Designing a minibinder for a loop-rich site on an actinomycete protease

This site poses a problem of mixed chemistry. It consists largely of loops, in which hydrophobic side chains lie close to charged residues and to backbone groups available for hydrogen bonding. A binder has to cover the nonpolar surface while giving partners to any polar groups it shields from water.

The target is a protease from Actinomycetes, possibly a single domain of it, with this sequence: MTRTLVAGIGNIFLGDDGFGVETARRLAGGRLPEHVEVADIGVRGVHLAYQLLDGYDTLVLVDATARGEAPGTLYVIEYDGPGADPGAVPAIDGHRMTPDTVLALLDTLCAGTGGRPPRRTLIVGCEPASVEEGIGLSPPVSDAVPEAVRLIEELLRDGEPSTAPAGAAEAPPAR

The starting design is a 72-residue minibinder: MKYYFYLYDENGDLVSALSADLSDKKLKEILKGLKKQGYEFVFEIETDNGIYIILEDDNGELYELDIIFEKR

All structures and outcomes described here come from computation, and none has been checked by experiment.

In the starting model, the binder's second strand runs along two target loops, making backbone hydrogen bonds with Asn11 and Val43. Several hydrophobic binder residues gather around the target's Phe13, and the binder's first helix lies against the loop from Glu133 to Gly136. The target's Arg25 and Arg44 both meet binder aspartates. Each step makes one substitution in the binder and is compared with the best design so far, which at first is the starting design.

The first step, Leu7Ile, is predicted to be strongly deleterious. Leu7, in the binder's first strand, rests against the target's Ile12 and Phe13, whereas the variant has no reliably modelled binding mode. Isoleucine is the same size but branches closer to the backbone, so shape probably matters here as well as hydrophobicity.

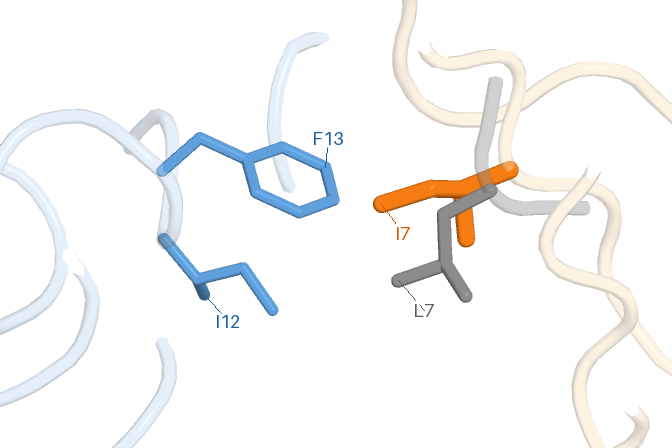
Leu7Ile overlaid on the earlier pose near target Ile12 and Phe13, with the old side chain gray, the new one orange and target residues blue. The close-ups each come from a single predicted structure, whose polar contacts are dashed; the text goes by what most predictions agree on, which may be fewer bonds.

Leu18Trp is expected to be a much weaker binder. Leu18 reaches from the second strand to the target's Phe13 and Glu133. With tryptophan, the complex cannot be modelled with confidence, perhaps because the rigid double ring fits poorly in a space that suits leucine.

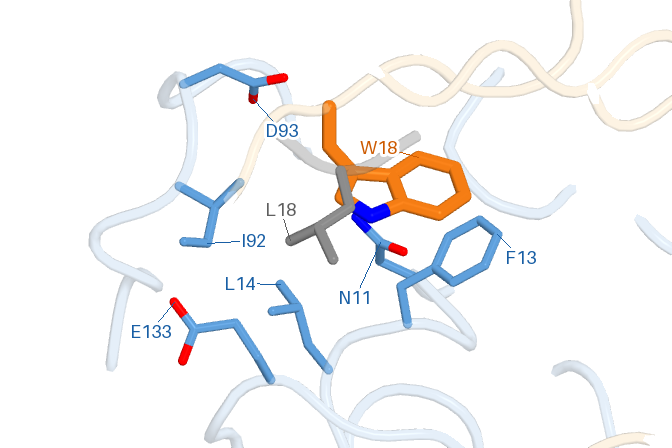
Leu18Trp overlaid on the earlier pose near target Phe13 and Glu133.

Gln37Glu, in the first helix, is predicted to be neutral and is not kept. Either residue hydrogen bonds through the backbone with the target's Arg25 and lies against Ile135 and Gly136. Glutamate brings a like charge near the target's Glu22, and the binder's Tyr39 loses contact with target Ile12, but neither seems to cost much.

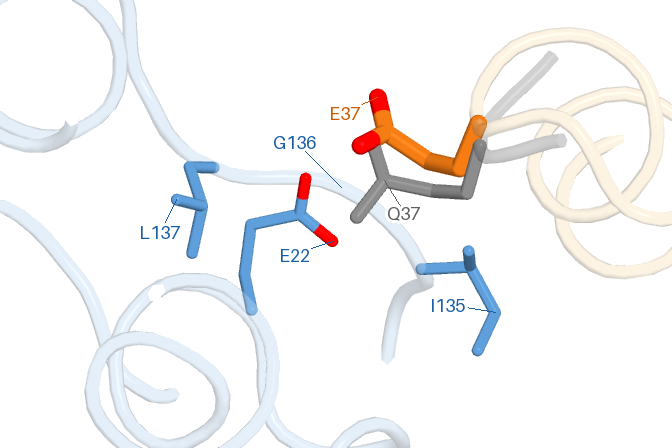
Gln37Glu beside target Glu22, Ile135 and Gly136.

Leu18Thr underperforms by a wide margin in silico. No dependable pose takes the place of leucine's packing against target Phe13 and Glu133. Since both a larger residue and a smaller, more polar one fare badly, the position seems to need a nonpolar side chain of about leucine's size.

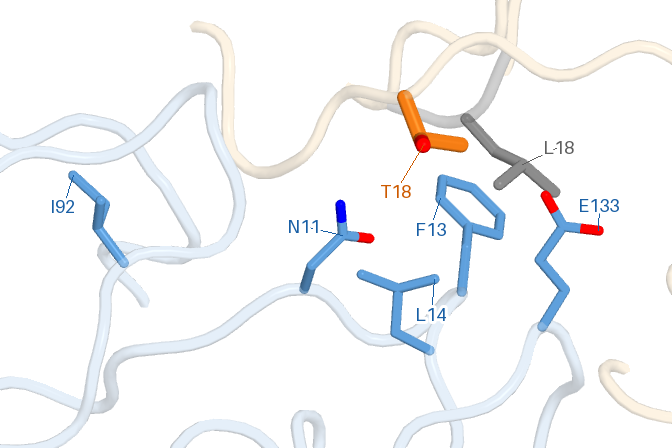
Leu18Thr near target Phe13, Leu14 and Glu133.

Ile30Glu is predicted to weaken binding sharply. Ile30 extends from the first helix onto the target's Phe13, and the variant's placement is uncertain. A carboxylate there would probably give up water with little in return, and could also be repelled by the target's Glu133.

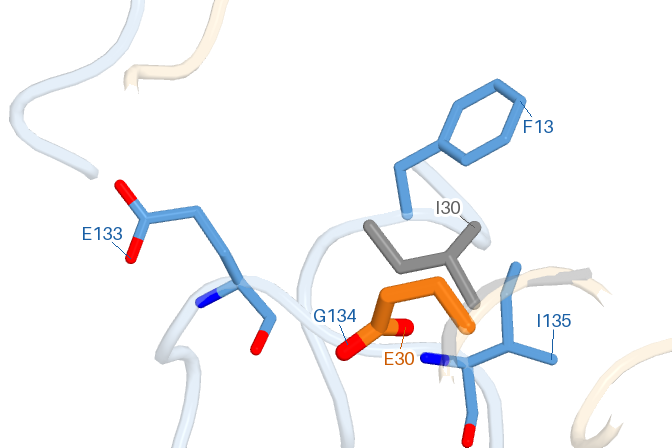
Ile30Glu overlaid on the earlier pose near target Phe13, Glu133 and Ile135.

Tyr39His is expected to reduce affinity greatly. From a binder loop, Tyr39 leans on the target's Ile12 and Arg25, while the histidine variant yields no trustworthy complex. The smaller, more polar ring may be unable to cover both neighbors.

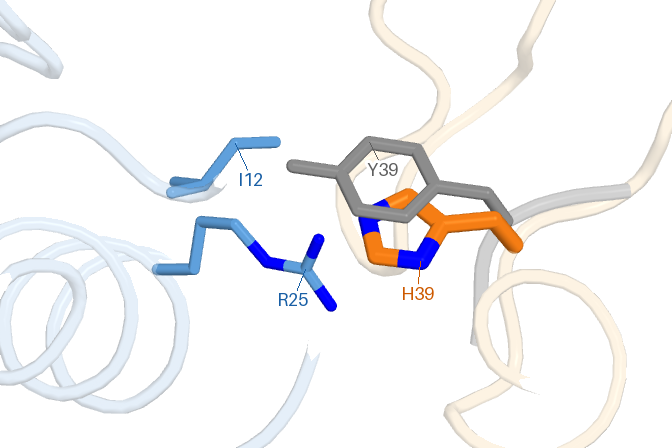
Tyr39His overlaid on the earlier pose near target Ile12 and Arg25.

Gly33Leu is also predicted to be highly deleterious. Gly33, in the first helix, only grazes the target's Ile135, and with leucine the binder is no longer placed with confidence. A slight contact need not mean spare room: the lack of a side chain may be what lets the helix approach this loop.

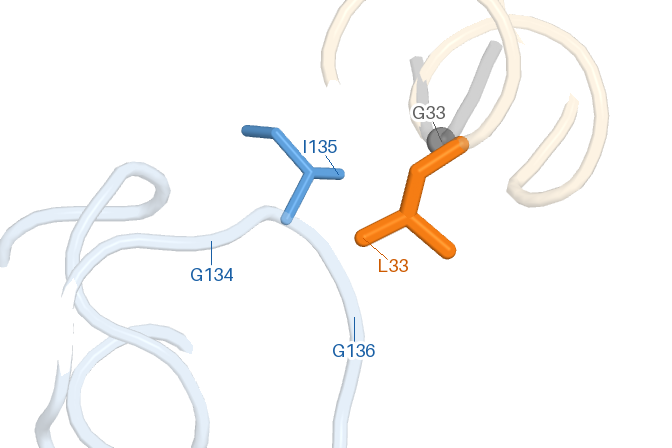
Gly33Leu overlaid on the earlier pose near target Gly134, Ile135 and Gly136.

Ala20Ser performs about the same in silico, so alanine stays. On the second strand, the methyl group's contact with target Glu133 gives way to a hydrogen bond with the same residue. Such a bond may gain little because both partners could otherwise bond to water.

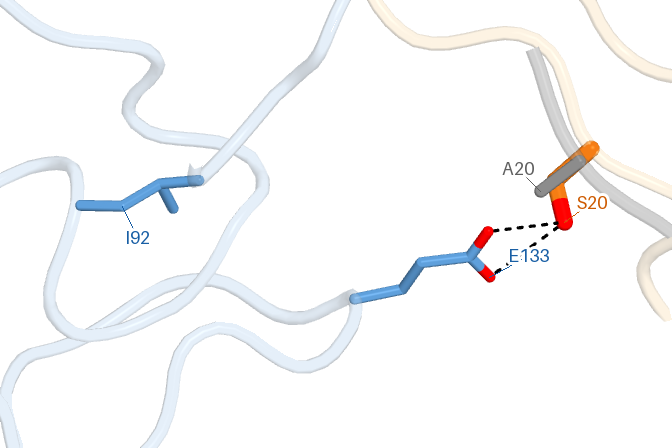
Ala20Ser beside target Ile92 and Glu133.

Asp13Asn is expected to leave affinity essentially unchanged and is not adopted. This binder loop residue goes from a salt bridge with the target's Arg44 to simple contact, and the binder's Asp9 loses its salt bridge to that arginine too. These charge pairs apparently contribute little, as is common when they are exposed to solvent.

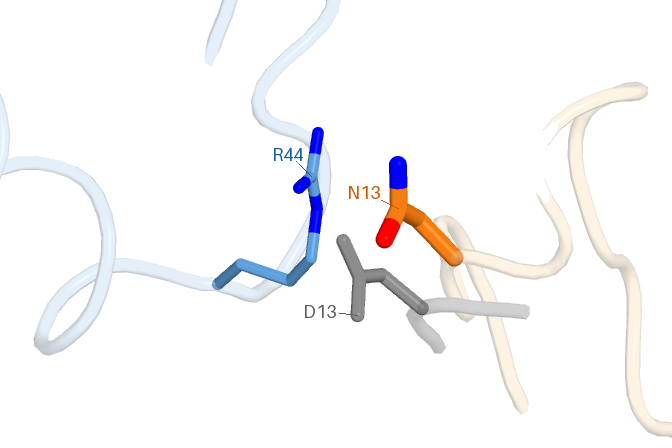
Asp13Asn beside target Arg44.

Leu22Met is likewise predicted to be neutral and is set aside. Leu22, on the second strand, just brushes the target's Glu133, and methionine makes no consistent contact with the target. There seems to be little at stake in this exchange at the edge of the interface.

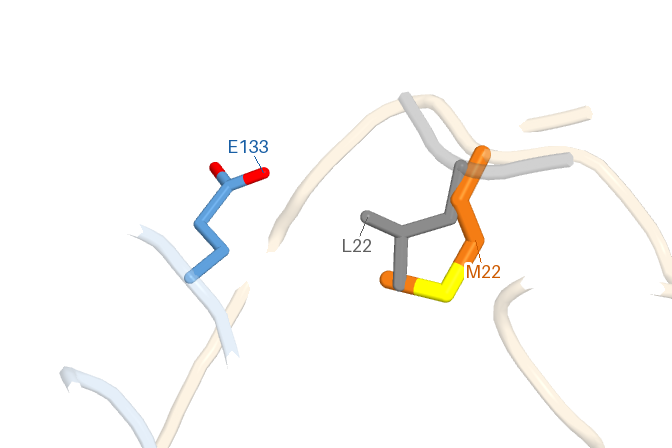
Leu22Met near target Glu133.

Ala17Glu outperforms the starting design in silico and becomes the best design so far. Before and after, this second-strand residue makes a backbone hydrogen bond with the target's Asn11, and no new contact appears. The contacts therefore do not explain the gain. The following steps all carry Glu17.

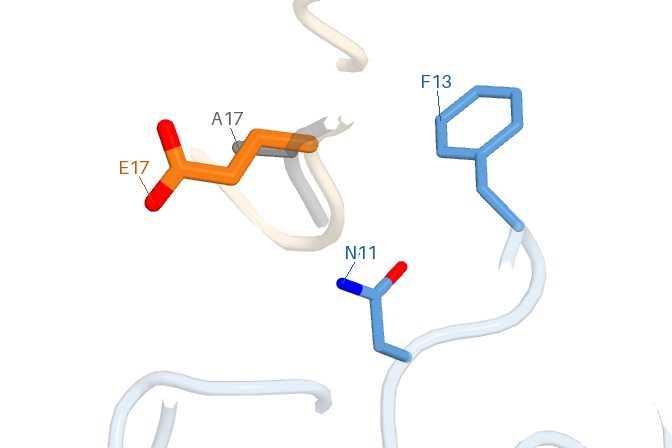
Ala17Glu beside target Asn11 and Phe13.

Asn59Asp is predicted to weaken binding severely. Asn59, in a binder loop, hydrogen bonds to the backbone of the target's Arg25, and the variant has no well-supported pose. An acid near an arginine may sound attractive, but the partner here is the backbone. If asparagine donates to a carbonyl oxygen, a charged aspartate cannot take over that role.

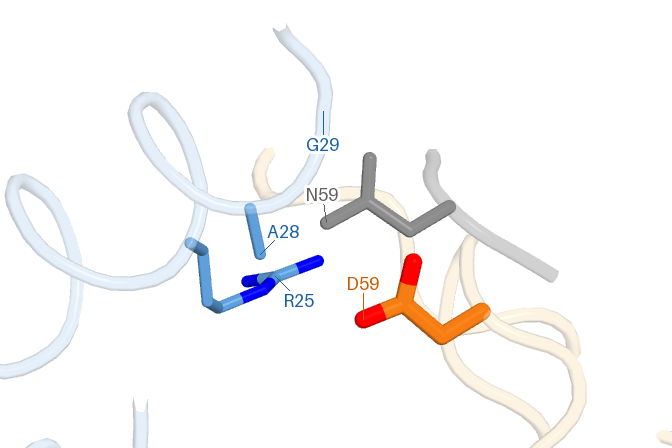
Asn59Asp near target Arg25, Ala28 and Gly29.

Ser16Trp is expected to be a far weaker binder. Ser16, on the second strand, nestles against the target's Asn11 and Phe13 and hydrogen bonds to the backbone of Ile12. The variant's binding mode is unresolved. Tryptophan removes the hydroxyl and probably crowds a spot where the two backbones run close together.

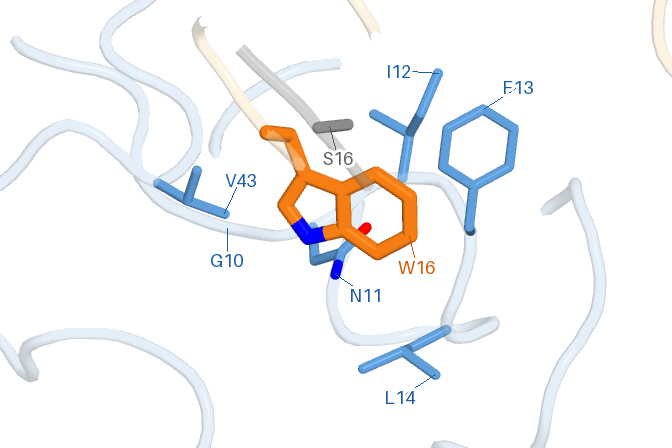
Ser16Trp overlaid on the earlier pose near target Asn11, Ile12 and Phe13.

Ile30Val is predicted to lower affinity drastically. In the best design so far, Ile30 touches both Phe13 and Ile135 of the target, but valine gives no convincing complex. It is still hydrophobic and only one carbon shorter, which suggests that reach matters here as well as the absence of charge.

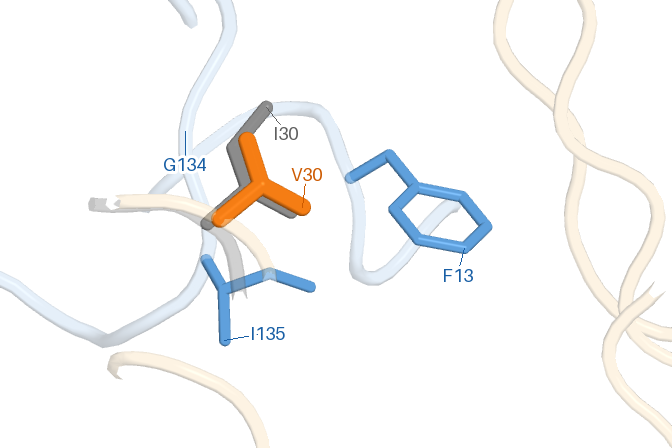
Ile30Val near target Phe13, Gly134 and Ile135.

Val15Tyr is predicted to be strongly beneficial and joins Glu17 in the best design so far. Val15, on the second strand, makes a backbone-to-backbone hydrogen bond with the target's Val43 and touches Arg44. Tyrosine keeps both, adds packing against Ile12, Asp40, Ile41 and Gly42, and hydrogen bonds with Arg25 and Asp40. Its ring seems to cover surface that valine cannot reach while placing a hydroxyl between oppositely charged residues.

Other contacts shift as well. The binder's Leu34 now meets target Phe13, while binder Leu7 leaves target Ile12, binder Asp13 loses its salt bridge to Arg44, and binder Asn59 loses its bond to the Arg25 backbone. The gains evidently outweigh these losses in the model.

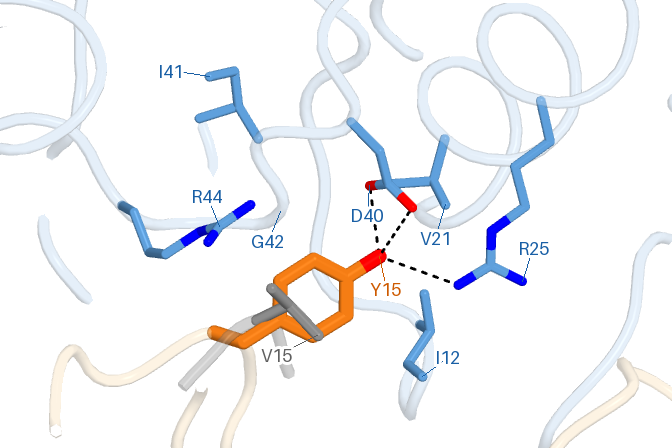
Val15Tyr among target Ile12, Arg25, Asp40, Ile41, Gly42 and Arg44.

Ile30Trp underperforms heavily in silico. Isoleucine's contact with target Phe13 again gives way to an uncertain pose. With charged, shorter and bulkier replacements all faring badly, a close nonpolar fit is the likeliest requirement at this position.

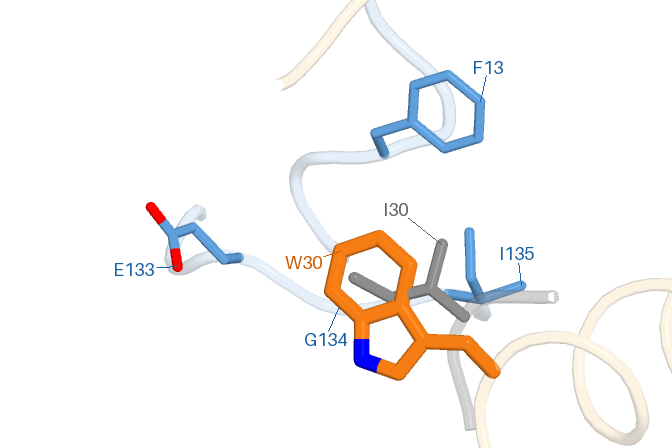
Ile30Trp near target Phe13, Glu133 and Ile135.

Tyr15Gln is expected to reduce affinity, so tyrosine stays. Glutamine preserves the backbone bond with target Val43, the hydrogen bond to Asp40 and packing on Asp40 and Gly42. It gives up the bond to Arg25 and the contacts with Ile12, Ile41 and Arg44. Elsewhere, binder Leu7, Ser16 and Gln37 gain contacts, while Leu22 and Leu34 lose them. Bonding to Asp40 thus appears insufficient without the ring's broad coverage or its link to Arg25.

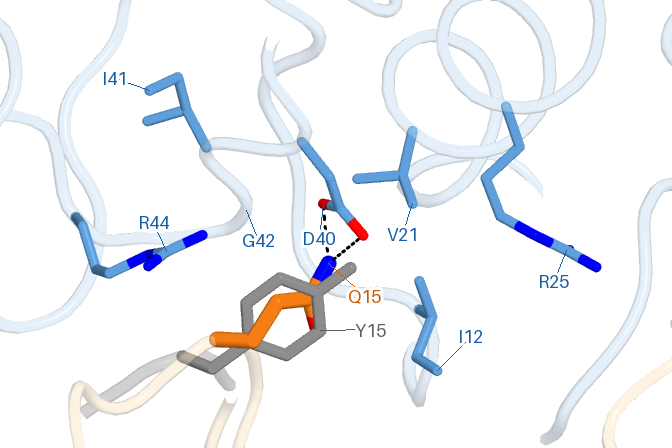
Tyr15Gln among target Ile12, Arg25, Asp40 and Gly42.

Leu34Gly is predicted to weaken binding and is not retained. Leu34, in the first helix, spans the target's Phe13 and Ile135, whereas glycine scarcely reaches Ile135. Binder Ile30 shifts from Phe13 to Ile135, and binder Leu7 and Gln37 pick up target Ile12 and Gly136, respectively. These adjustments apparently cannot replace the lost hydrophobic bulk, and glycine may also destabilize the helix.

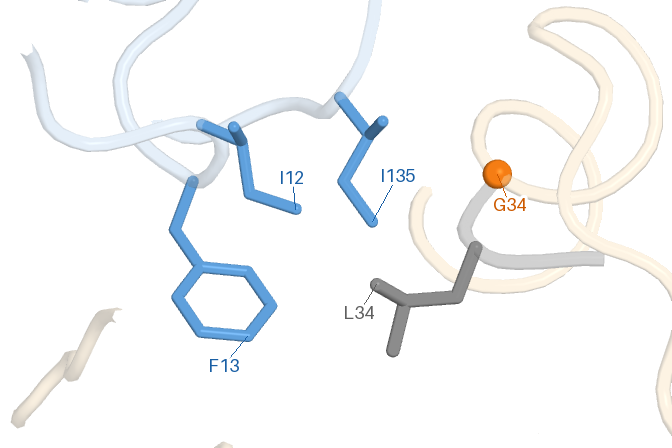
Leu34Gly near target Ile12, Phe13 and Ile135.

The best design overall carries Val15Tyr + Ala17Glu: MKYYFYLYDENGDLYSELSADLSDKKLKEILKGLKKQGYEFVFEIETDNGIYIILEDDNGELYELDIIFEKR

It is expected to be a much stronger binder than the starting design, and its interface is modelled with confidence. In this model Glu17 also touches the target's His95, although that contact is absent when the substitution first appears.

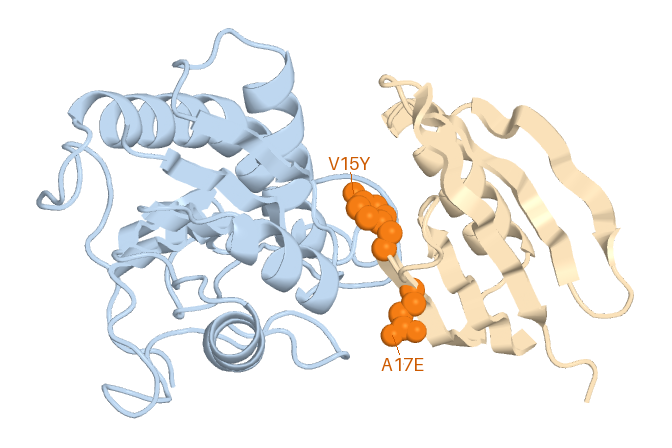
The final complex, with the target pale blue, the binder pale orange and the side chains that differ from the start as orange spheres.

For this target, the predictions favor a closely fitted nonpolar cluster around its Phe13 and Ile135, built from the binder's Phe5, Leu7, Leu18, Ile30 and Leu34, of which Phe5 is never varied. They favor a strand that hydrogen bonds with the target's Asn11, Ile12 and Val43, carrying tyrosine at binder position 15 to link target Arg25 and Asp40, a small serine at 16 and, for unclear reasons, glutamate at 17. They also favor keeping the binder's Gly33, Tyr39 and Asn59. Binder positions 13, 20, 22 and 37 tolerate the conservative substitutions tried, without predicted gain. The changes to avoid are altering the size or branching of the residues around target Phe13, adding bulk at binder positions 16 or 33, shrinking the ring at 39, and placing a negative charge at 30 or 59.